# A nanobody against the helical face of a PBS lyase

The target was a PBS lyase from an unclassified Methanoculleus, possibly just one domain of it: MFIAALDHDEAPYRWGAAEALGRMRDERAVEPLIKRLHDDDWRVRLKAAWSLGQIGDPRALPHLRRLMKDRSEAVADMAGEAVRGIQTRMLRKRKED

The starting nanobody was: QVQLQESGGGSVQAGGSLTLSCAASGYTENLFAMGWFRQAPGKENEGVAAISIYTGKTTYADSVKGRFTISRDNAKDTVYLRMNSLKPEDTAIYYCASLMLAILSREFYRYWGQGTQVTVSS

The two are predicted to dock like this:
Amino acid sequence: MFIAALDHDEAPYRWGAAEALGRMRDERAVEPLIKRLHDDDWRVRLKAAWSLGQIGDPRALPHLRRLMKDRSEAVADMAGEAVRGIQTRMLRKRKED
Amino acid sequence: QVQLQESGGGSVQAGGSLTLSCAASGYTENLFAMGWFRQAPGKENEGVAAISIYTGKTTYADSVKGRFTISRDNAKDTVYLRMNSLKPEDTAIYYCASLMLAILSREFYRYWGQGTQVTVSS
Repeated sequence: MFIAALDHDEAPYRWGAAEALGRMRDERAVEPLIKRLHDDDWRVRLKAAWSLGQIGDPRALPHLRRLMKDRSEAVADMAGEAVRGIQTRMLRKRKED
Repeated sequence: QVQLQESGGGSVQAGGSLTLSCAASGYTENLFAMGWFRQAPGKENEGVAAISIYTGKTTYADSVKGRFTISRDNAKDTVYLRMNSLKPEDTAIYYCASLMLAILSREFYRYWGQGTQVTVSS
């Protein structure tokens, strides 16, 4: 449901869907959210970065690191926070094994 | 979800100090930023200070720079606002907020505390 909304014509629907998918922590959304890191709308890019950080899948790391150079300072900051968040969860998972 | 509980509010004389605390509970791994907003009588709600959970980046409103310090206890999901050199215009209800990013805009915060009153007398 929300994955399809990531392609909506209106940006607020796209960033709302991105945020919802992050709150659900739905791993099926990882690749669709990675695509939204290139969205024209800065809020869509920001929410996608946040959501990838919430899901915590390492597949997002190379894409988030590139997003740290985004022309929007807010998006770049969110990307950095998400990278650090994913790295922290990876270290925790290794300890639990 | 996440619950936020403020404490530390009260009354002080101008020039005094207070420290506010905000304790987060529930699934706090979802929190990437925590911050403080305030509502004074007859004024718009405004952001005061915020901190990024993983990178530690801080942001302050111009009106509090140099007087207020936000900090975080990494071992506990608790954020502090140390308020020095208090002025009567700092009188407000202070709300703890959390979610996405340490930017002083309400749109990046979804979880909110109930508020704690700070009163600064002349």

The site was a largely helical surface, where the target's W42, L46, W50 and M78 lay among charged residues such as E19, R23, K47, D77 and E81. Numbering runs sequentially along each chain, not by an antibody convention.

All structures and effects described here came from a structural model and, however plausible, remain unverified predictions. Every change was made in the nanobody, and each variant was compared with the parent sequence, the best design up to that point. Changes were discarded unless noted otherwise.

## The three loops around W50 and E81

E29K, in CDR1, was predicted to bind far worse. E29 had formed a salt bridge with the target's R92 and a backbone hydrogen bond with its R89. The variant could not be placed reliably, but a lysine facing these arginines would plausibly have turned attraction into repulsion.

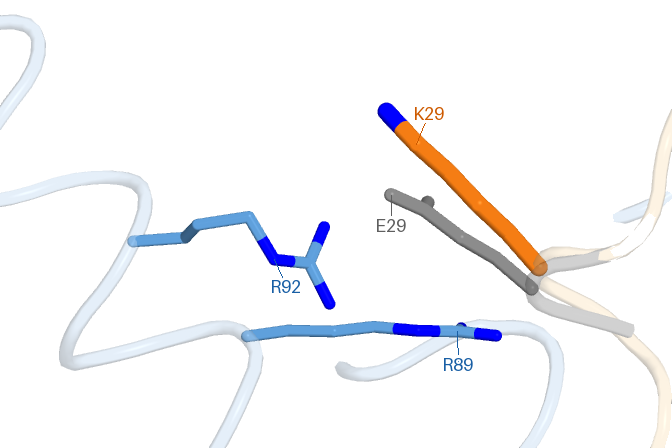
E29K is laid onto the parent's pose near the target's R89 and R92, with the old side chain gray, the new one orange and target residues blue. These views use one predicted model apiece and draw its polar contacts as dashes; a bond that most other predictions lack is treated as absent in the text.

Combining F32L in CDR1 with Y54F in CDR2 also gave far worse predicted binding. F32 had rested against the target's W50, G53, M78, E81 and A82, while Y54 lay along its E81, R84, G85 and T88. One change removed a ring and the other a hydroxyl; with no dependable model of the complex, their effects could not be separated.

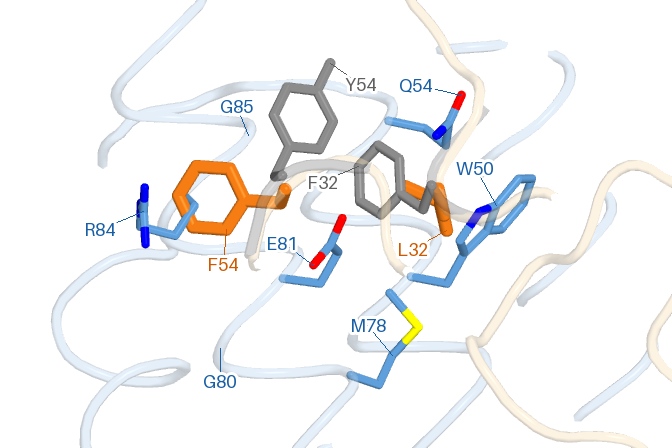
F32L and Y54F are laid onto the parent's pose beside the target's W50, M78, E81 and R84.

The CDR3 variant M100L was predicted to bind far worse. M100 had lain against the target's E19, K47 and W50, and the leucine version found no clear placement. Leucine is similarly hydrophobic but branched, so it may have fitted poorly where a slender, flexible chain had passed.

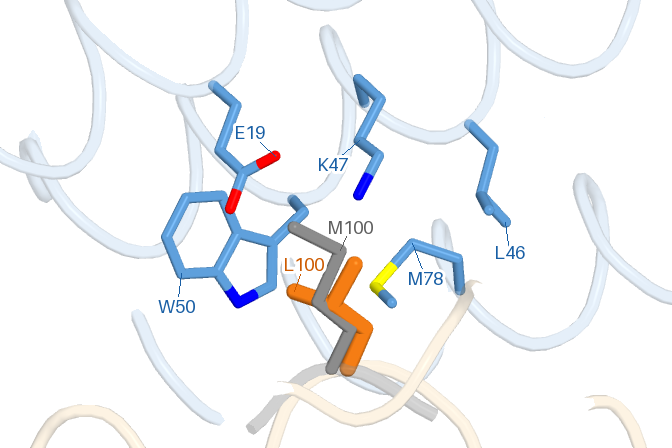
M100L is shown with the target's E19, K47 and W50.

With Y54R, predicted binding was again far worse, and the complex was uncertain. The tyrosine had covered the target helix around G85, where the absent side chain leaves room for a flat ring. Arginine probably lost that fit while bringing positive charge near the target's R84.

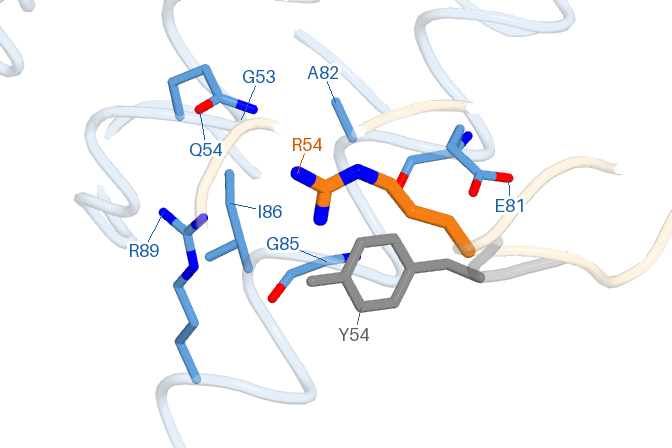
Y54R is laid onto the parent's pose near the target's E81, G85 and R89.

## The CDR1 edge and the M78 patch

E29I and N30F together were predicted to bind far worse. These CDR1 residues had made backbone hydrogen bonds to the target's R89 and Q54, respectively. No credible complex emerged. The pair removed the charge that met the target's R92 and added hydrophobic bulk at a polar edge, and either could have mattered.

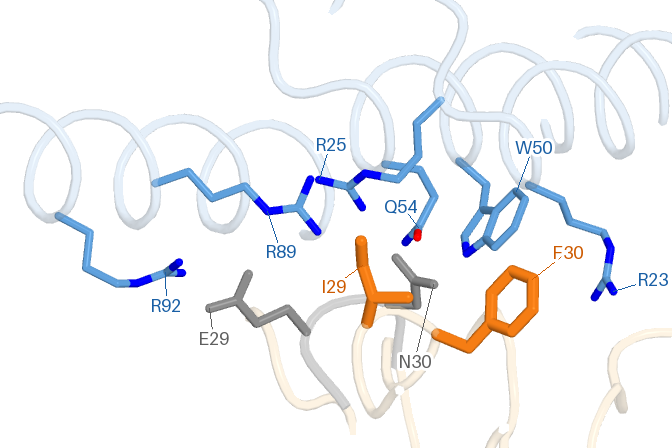
E29I and N30F are laid onto the parent's pose near the target's Q54, R89 and R92.

For L101Y in CDR3, the prediction was far worse binding. Leucine had nestled against the target's A74, D77 and M78. The variant's placement was unresolved, perhaps because this patch had too little room for a tyrosine ring.

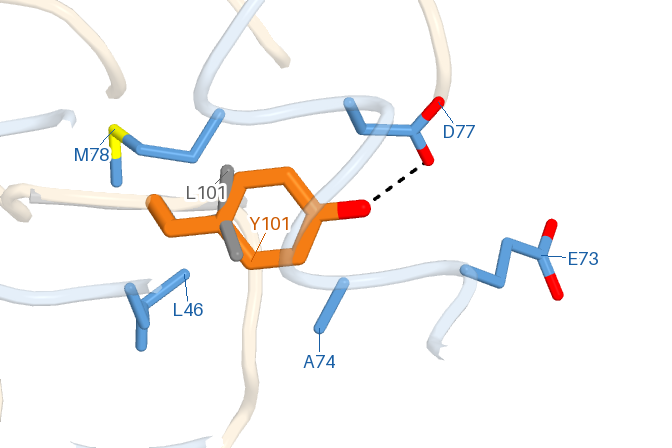
L101Y is shown beside the target's A74, D77 and M78.

F32W was likewise predicted to bind far worse, without a reliable bound structure. The phenylalanine had occupied the space between the target's W50, M78 and E81, which may have been too narrow for tryptophan's double ring.

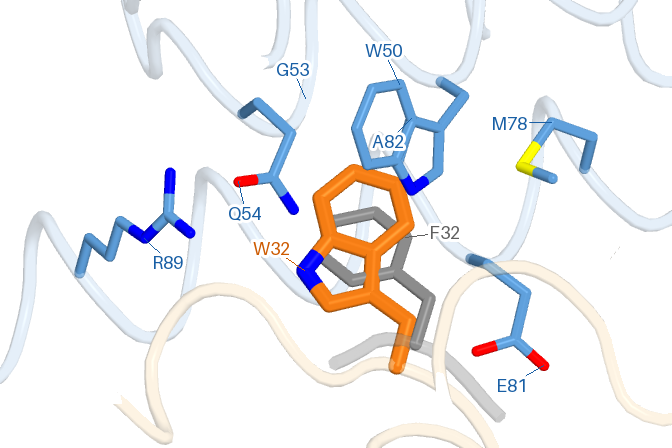
F32W is shown among the target's W50, M78 and E81.

The variant carrying F32Y, S52Y and L101V was predicted to bind better, and became the parent sequence. In CDR2, S52 had only grazed the target's E81, whereas Y52 lay against its D77, M78 and E81. The smaller V101 kept the target's M78 and exchanged A74 and D77 for L46. Y32 gave up the phenylalanine's broad packing and just brushed the target's Q54 and E81.

Elsewhere, the nanobody's Y27, E29 and L99 lost their contacts with the target's R25, R92 and W50, respectively. The interface had apparently resettled, and no single change could be credited.

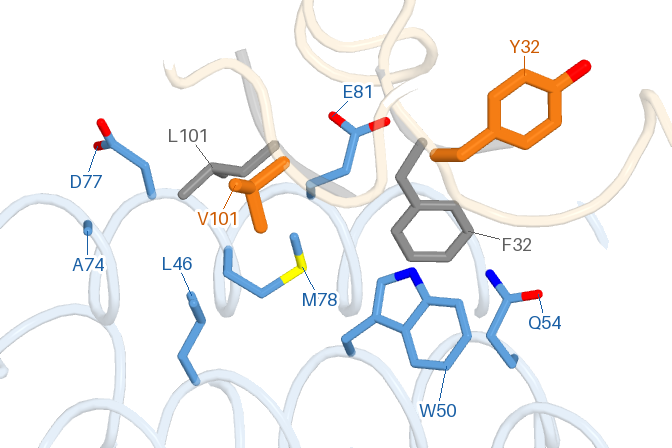
F32Y and L101V are shown with the target's L46, W50, Q54, M78 and E81.

## CDR2 and the acidic ridge

T55H was predicted to bind far worse than this new parent. T55 had hydrogen-bonded to the target's E81 through both backbone and side chain, and touched its R84. The variant had no trustworthy placement; a bulkier histidine probably could not reproduce the hydroxyl's short-range geometry.

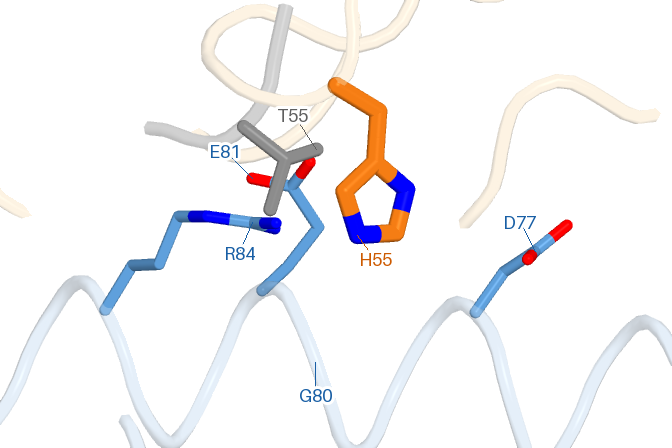
T55H is shown near the target's E81 and R84.

Pairing Y52N with R110H in CDR3 led to far worse predicted binding. The pair removed the ring lying over the target's D77, M78 and E81, along with the arginine that bridged to its E19 while sitting against the like-charged R23. The complex was poorly defined, and neither change could be singled out.

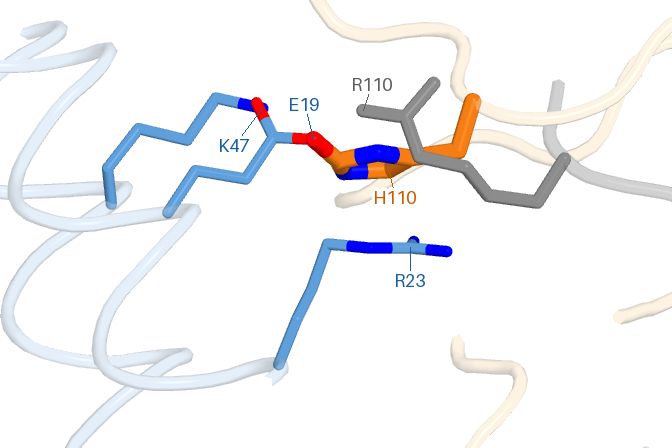
R110H is shown with the target's E19, R23 and K47.

On its own, Y52H was predicted to bind far worse, again with no settled complex. Histidine retained a ring, but a smaller, more polar one. It may have buried polar atoms against the target's M78 without finding partners for them.

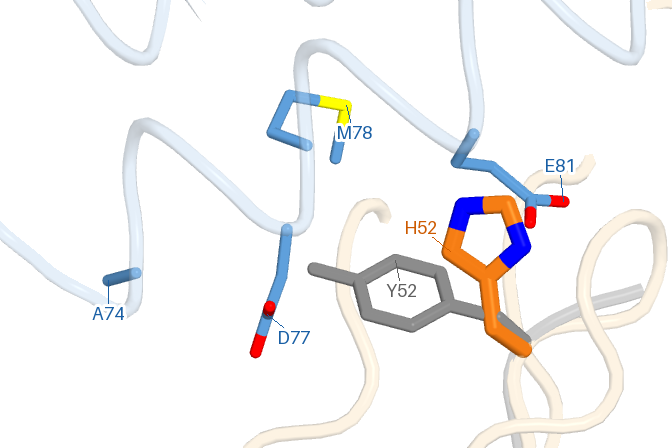
Y52H is laid onto the parent's pose beside the target's D77, M78 and E81.

Y32E, I53L and T55N together were predicted to bind far worse. All of the original residues had met the target's E81: Y32 lightly, I53 through its backbone, and T55 through backbone and hydroxyl. No reliable structure distinguished the effects, although a new acid near that glutamate and the loss of the hydroxyl were both plausible costs.

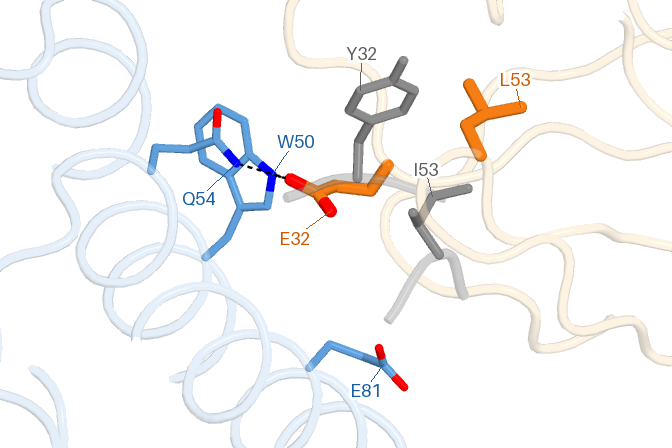
Y32E and I53L are shown near the target's W50, Q54 and E81.

Predicted binding was also far worse for Y52E with Y54D, which could not be positioned with confidence. Both tyrosines had packed against the target's E81, and Y52 against its D77 too. Replacing them with acids probably added repulsion while removing packing surface.

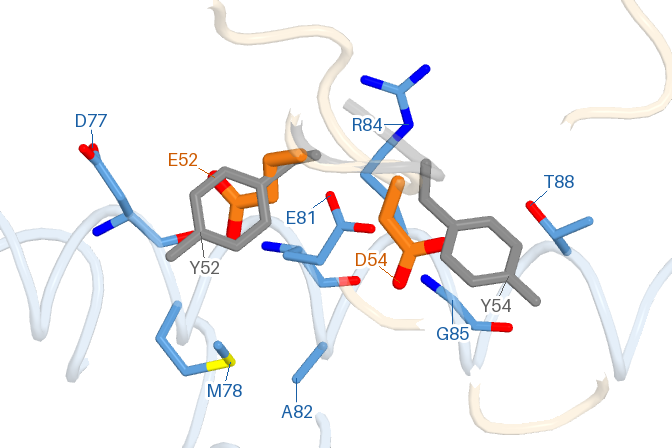
Y52E and Y54D are laid onto the parent's pose along the target's D77, E81 and R84.

## Position 100 beside K47 and W50

Y32I with M100Q was predicted to bind about as well as the parent sequence, which was retained. I32 touched the target's M78 instead of skimming Q54 and E81. Q100 lost the target's E19, stayed against W50 and hydrogen-bonded to K47, as suits an unbranched chain with a polar tip. The nanobody's N30 also gained a hydrogen bond to the target's R25, while R110 stopped packing against its R23. Gains and losses may have cancelled.

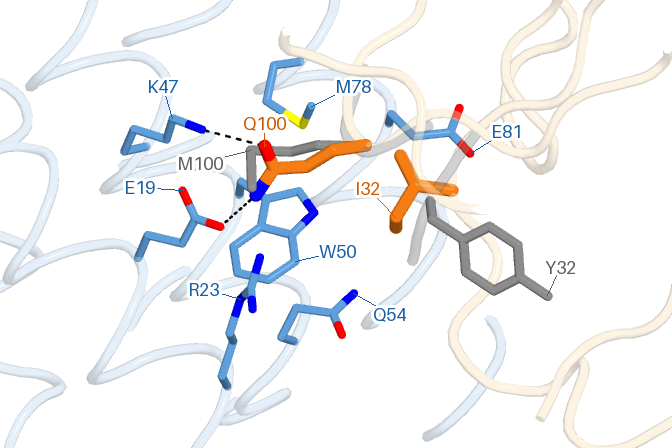
Y32I and M100Q are shown with the target's K47, W50, Q54 and M78.

M100F was predicted to bind worse, though less drastically than the earlier leucine had. The ring still met the target's K47 and W50 but no longer its E19, and the nanobody's R110 lost its packing on the target's R23. Since the glutamine variant had shared those losses, rigidity or the lack of a polar tip seemed a likelier explanation.

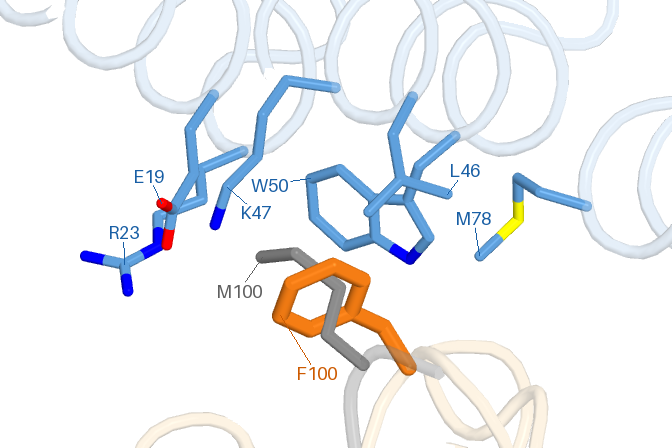
M100F is shown beside the target's E19, K47 and W50.

K57D in CDR2, combined with M100P, was predicted to bind far worse and yielded no convincing complex. K57 had formed salt bridges with the target's E73 and D77, which aspartate would be expected to repel. Proline would also have constrained CDR3 and shortened its reach toward the target's W50, so either change could have been responsible.

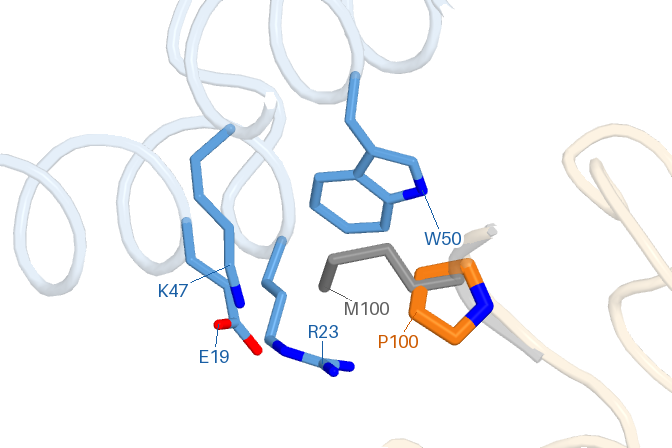
M100P is laid onto the parent's pose near the target's E19, K47 and W50.

## Position 52 and the R23 rim

Y52G was predicted to bind better and was carried forward. Glycine barely reached the target's E81, abandoning the tyrosine's packing. Meanwhile, the nanobody's V101 shifted from the target's L46 to D77, its F108 gained the target's W42 and A74, and its Y54 stopped packing on E81.

Removing the side chain may have let CDR3 settle more closely. Histidine, asparagine and glutamate would have offered neither that much space nor tyrosine's broad packing surface, although only histidine had been tried alone.

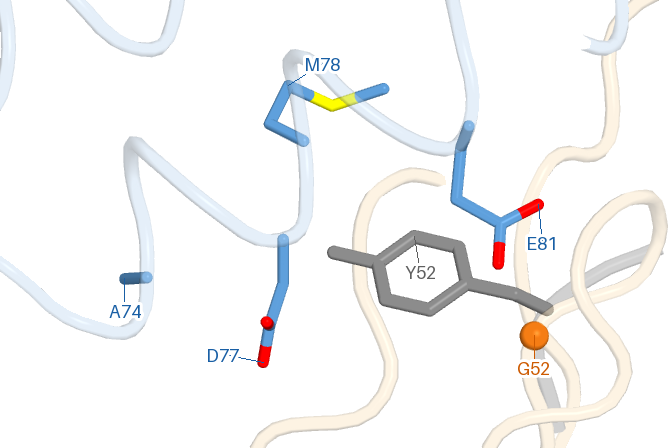
Y52G is shown beside the target's A74, D77, M78 and E81.

N30I with R110Q was predicted to bind better still, and both changes were kept. N30 had offered a backbone hydrogen bond to the target's Q54. I30 packed against the target's W50 and Q54 and bonded to W50 through its backbone, while the nanobody's E29 took up a backbone bond to Q54.

R110 had bridged to the target's E19, but lay near its positive R23 and K47. Neutral Q110 surrendered the bridge and hydrogen-bonded to R23. Added packing and reduced repulsion may both have helped.

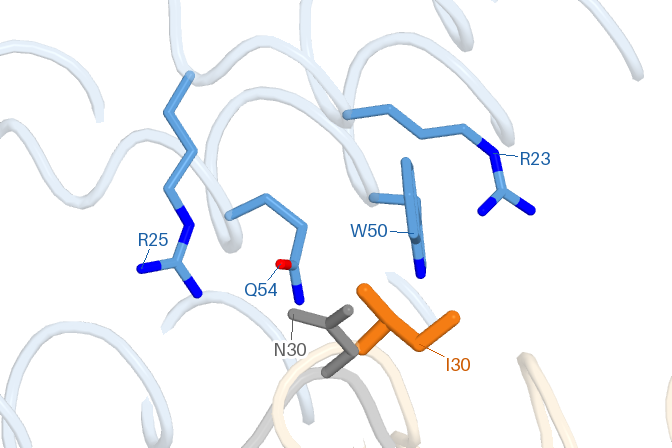
N30I is shown with the target's R23, R25, W50 and Q54.

## The whole interface

This last variant was the best overall. It carried N30I, F32Y, S52G, L101V and R110Q, had a confidently modelled interface, and was predicted to bind far better than the starting nanobody.

Its sequence was: QVQLQESGGGSVQAGGSLTLSCAASGYTEILYAMGWFRQAPGKENEGVAAIGIYTGKTTYADSVKGRFTISRDNAKDTVYLRMNSLKPEDTAIYYCASLMVAILSREFYQYWGQGTQVTVSS

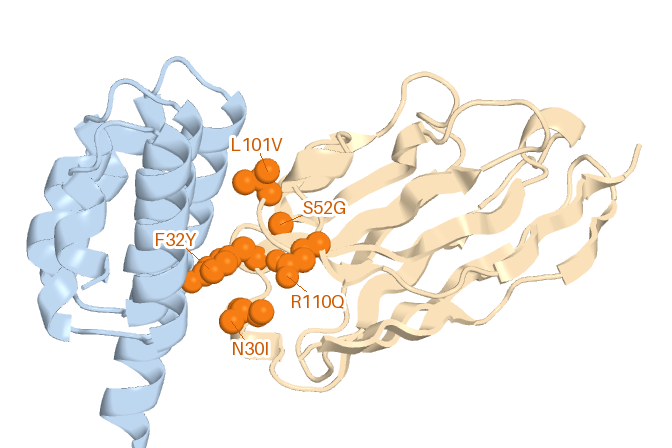
The final complex shows the target in pale blue and the nanobody in pale orange, with side chains that differ from the start as orange spheres.

The predictions favored hydrophobic cover around the target's W50 and M78, supplied by the nanobody's I30, Y32, M100 and V101, with F108 extending it to the target's W42 and L46. In the final model, Y32 had settled against the target's W50 and M78 and hydrogen-bonded to its G53 and Q54. Shape appeared to matter: position 100 suited an unbranched, flexible chain, and position 101 a compact aliphatic one.

In CDR2, the predictions favored glycine at 52, tyrosine at 54 and threonine at 55, with the backbone of residues 53 to 55 gripping the target's E81. Around the rim, K57 complemented the target's E73 and D77, E107 paired with its R43, and neutral Q110 met its R23.

The predictions argued against tryptophan at 32, histidine at 52 or 55, arginine at 54, leucine or phenylalanine at 100, and tyrosine at 101. They also disfavored lysine at 29 near the target's arginines and, on evidence from combined changes only, new acids facing its E73, D77 and E81.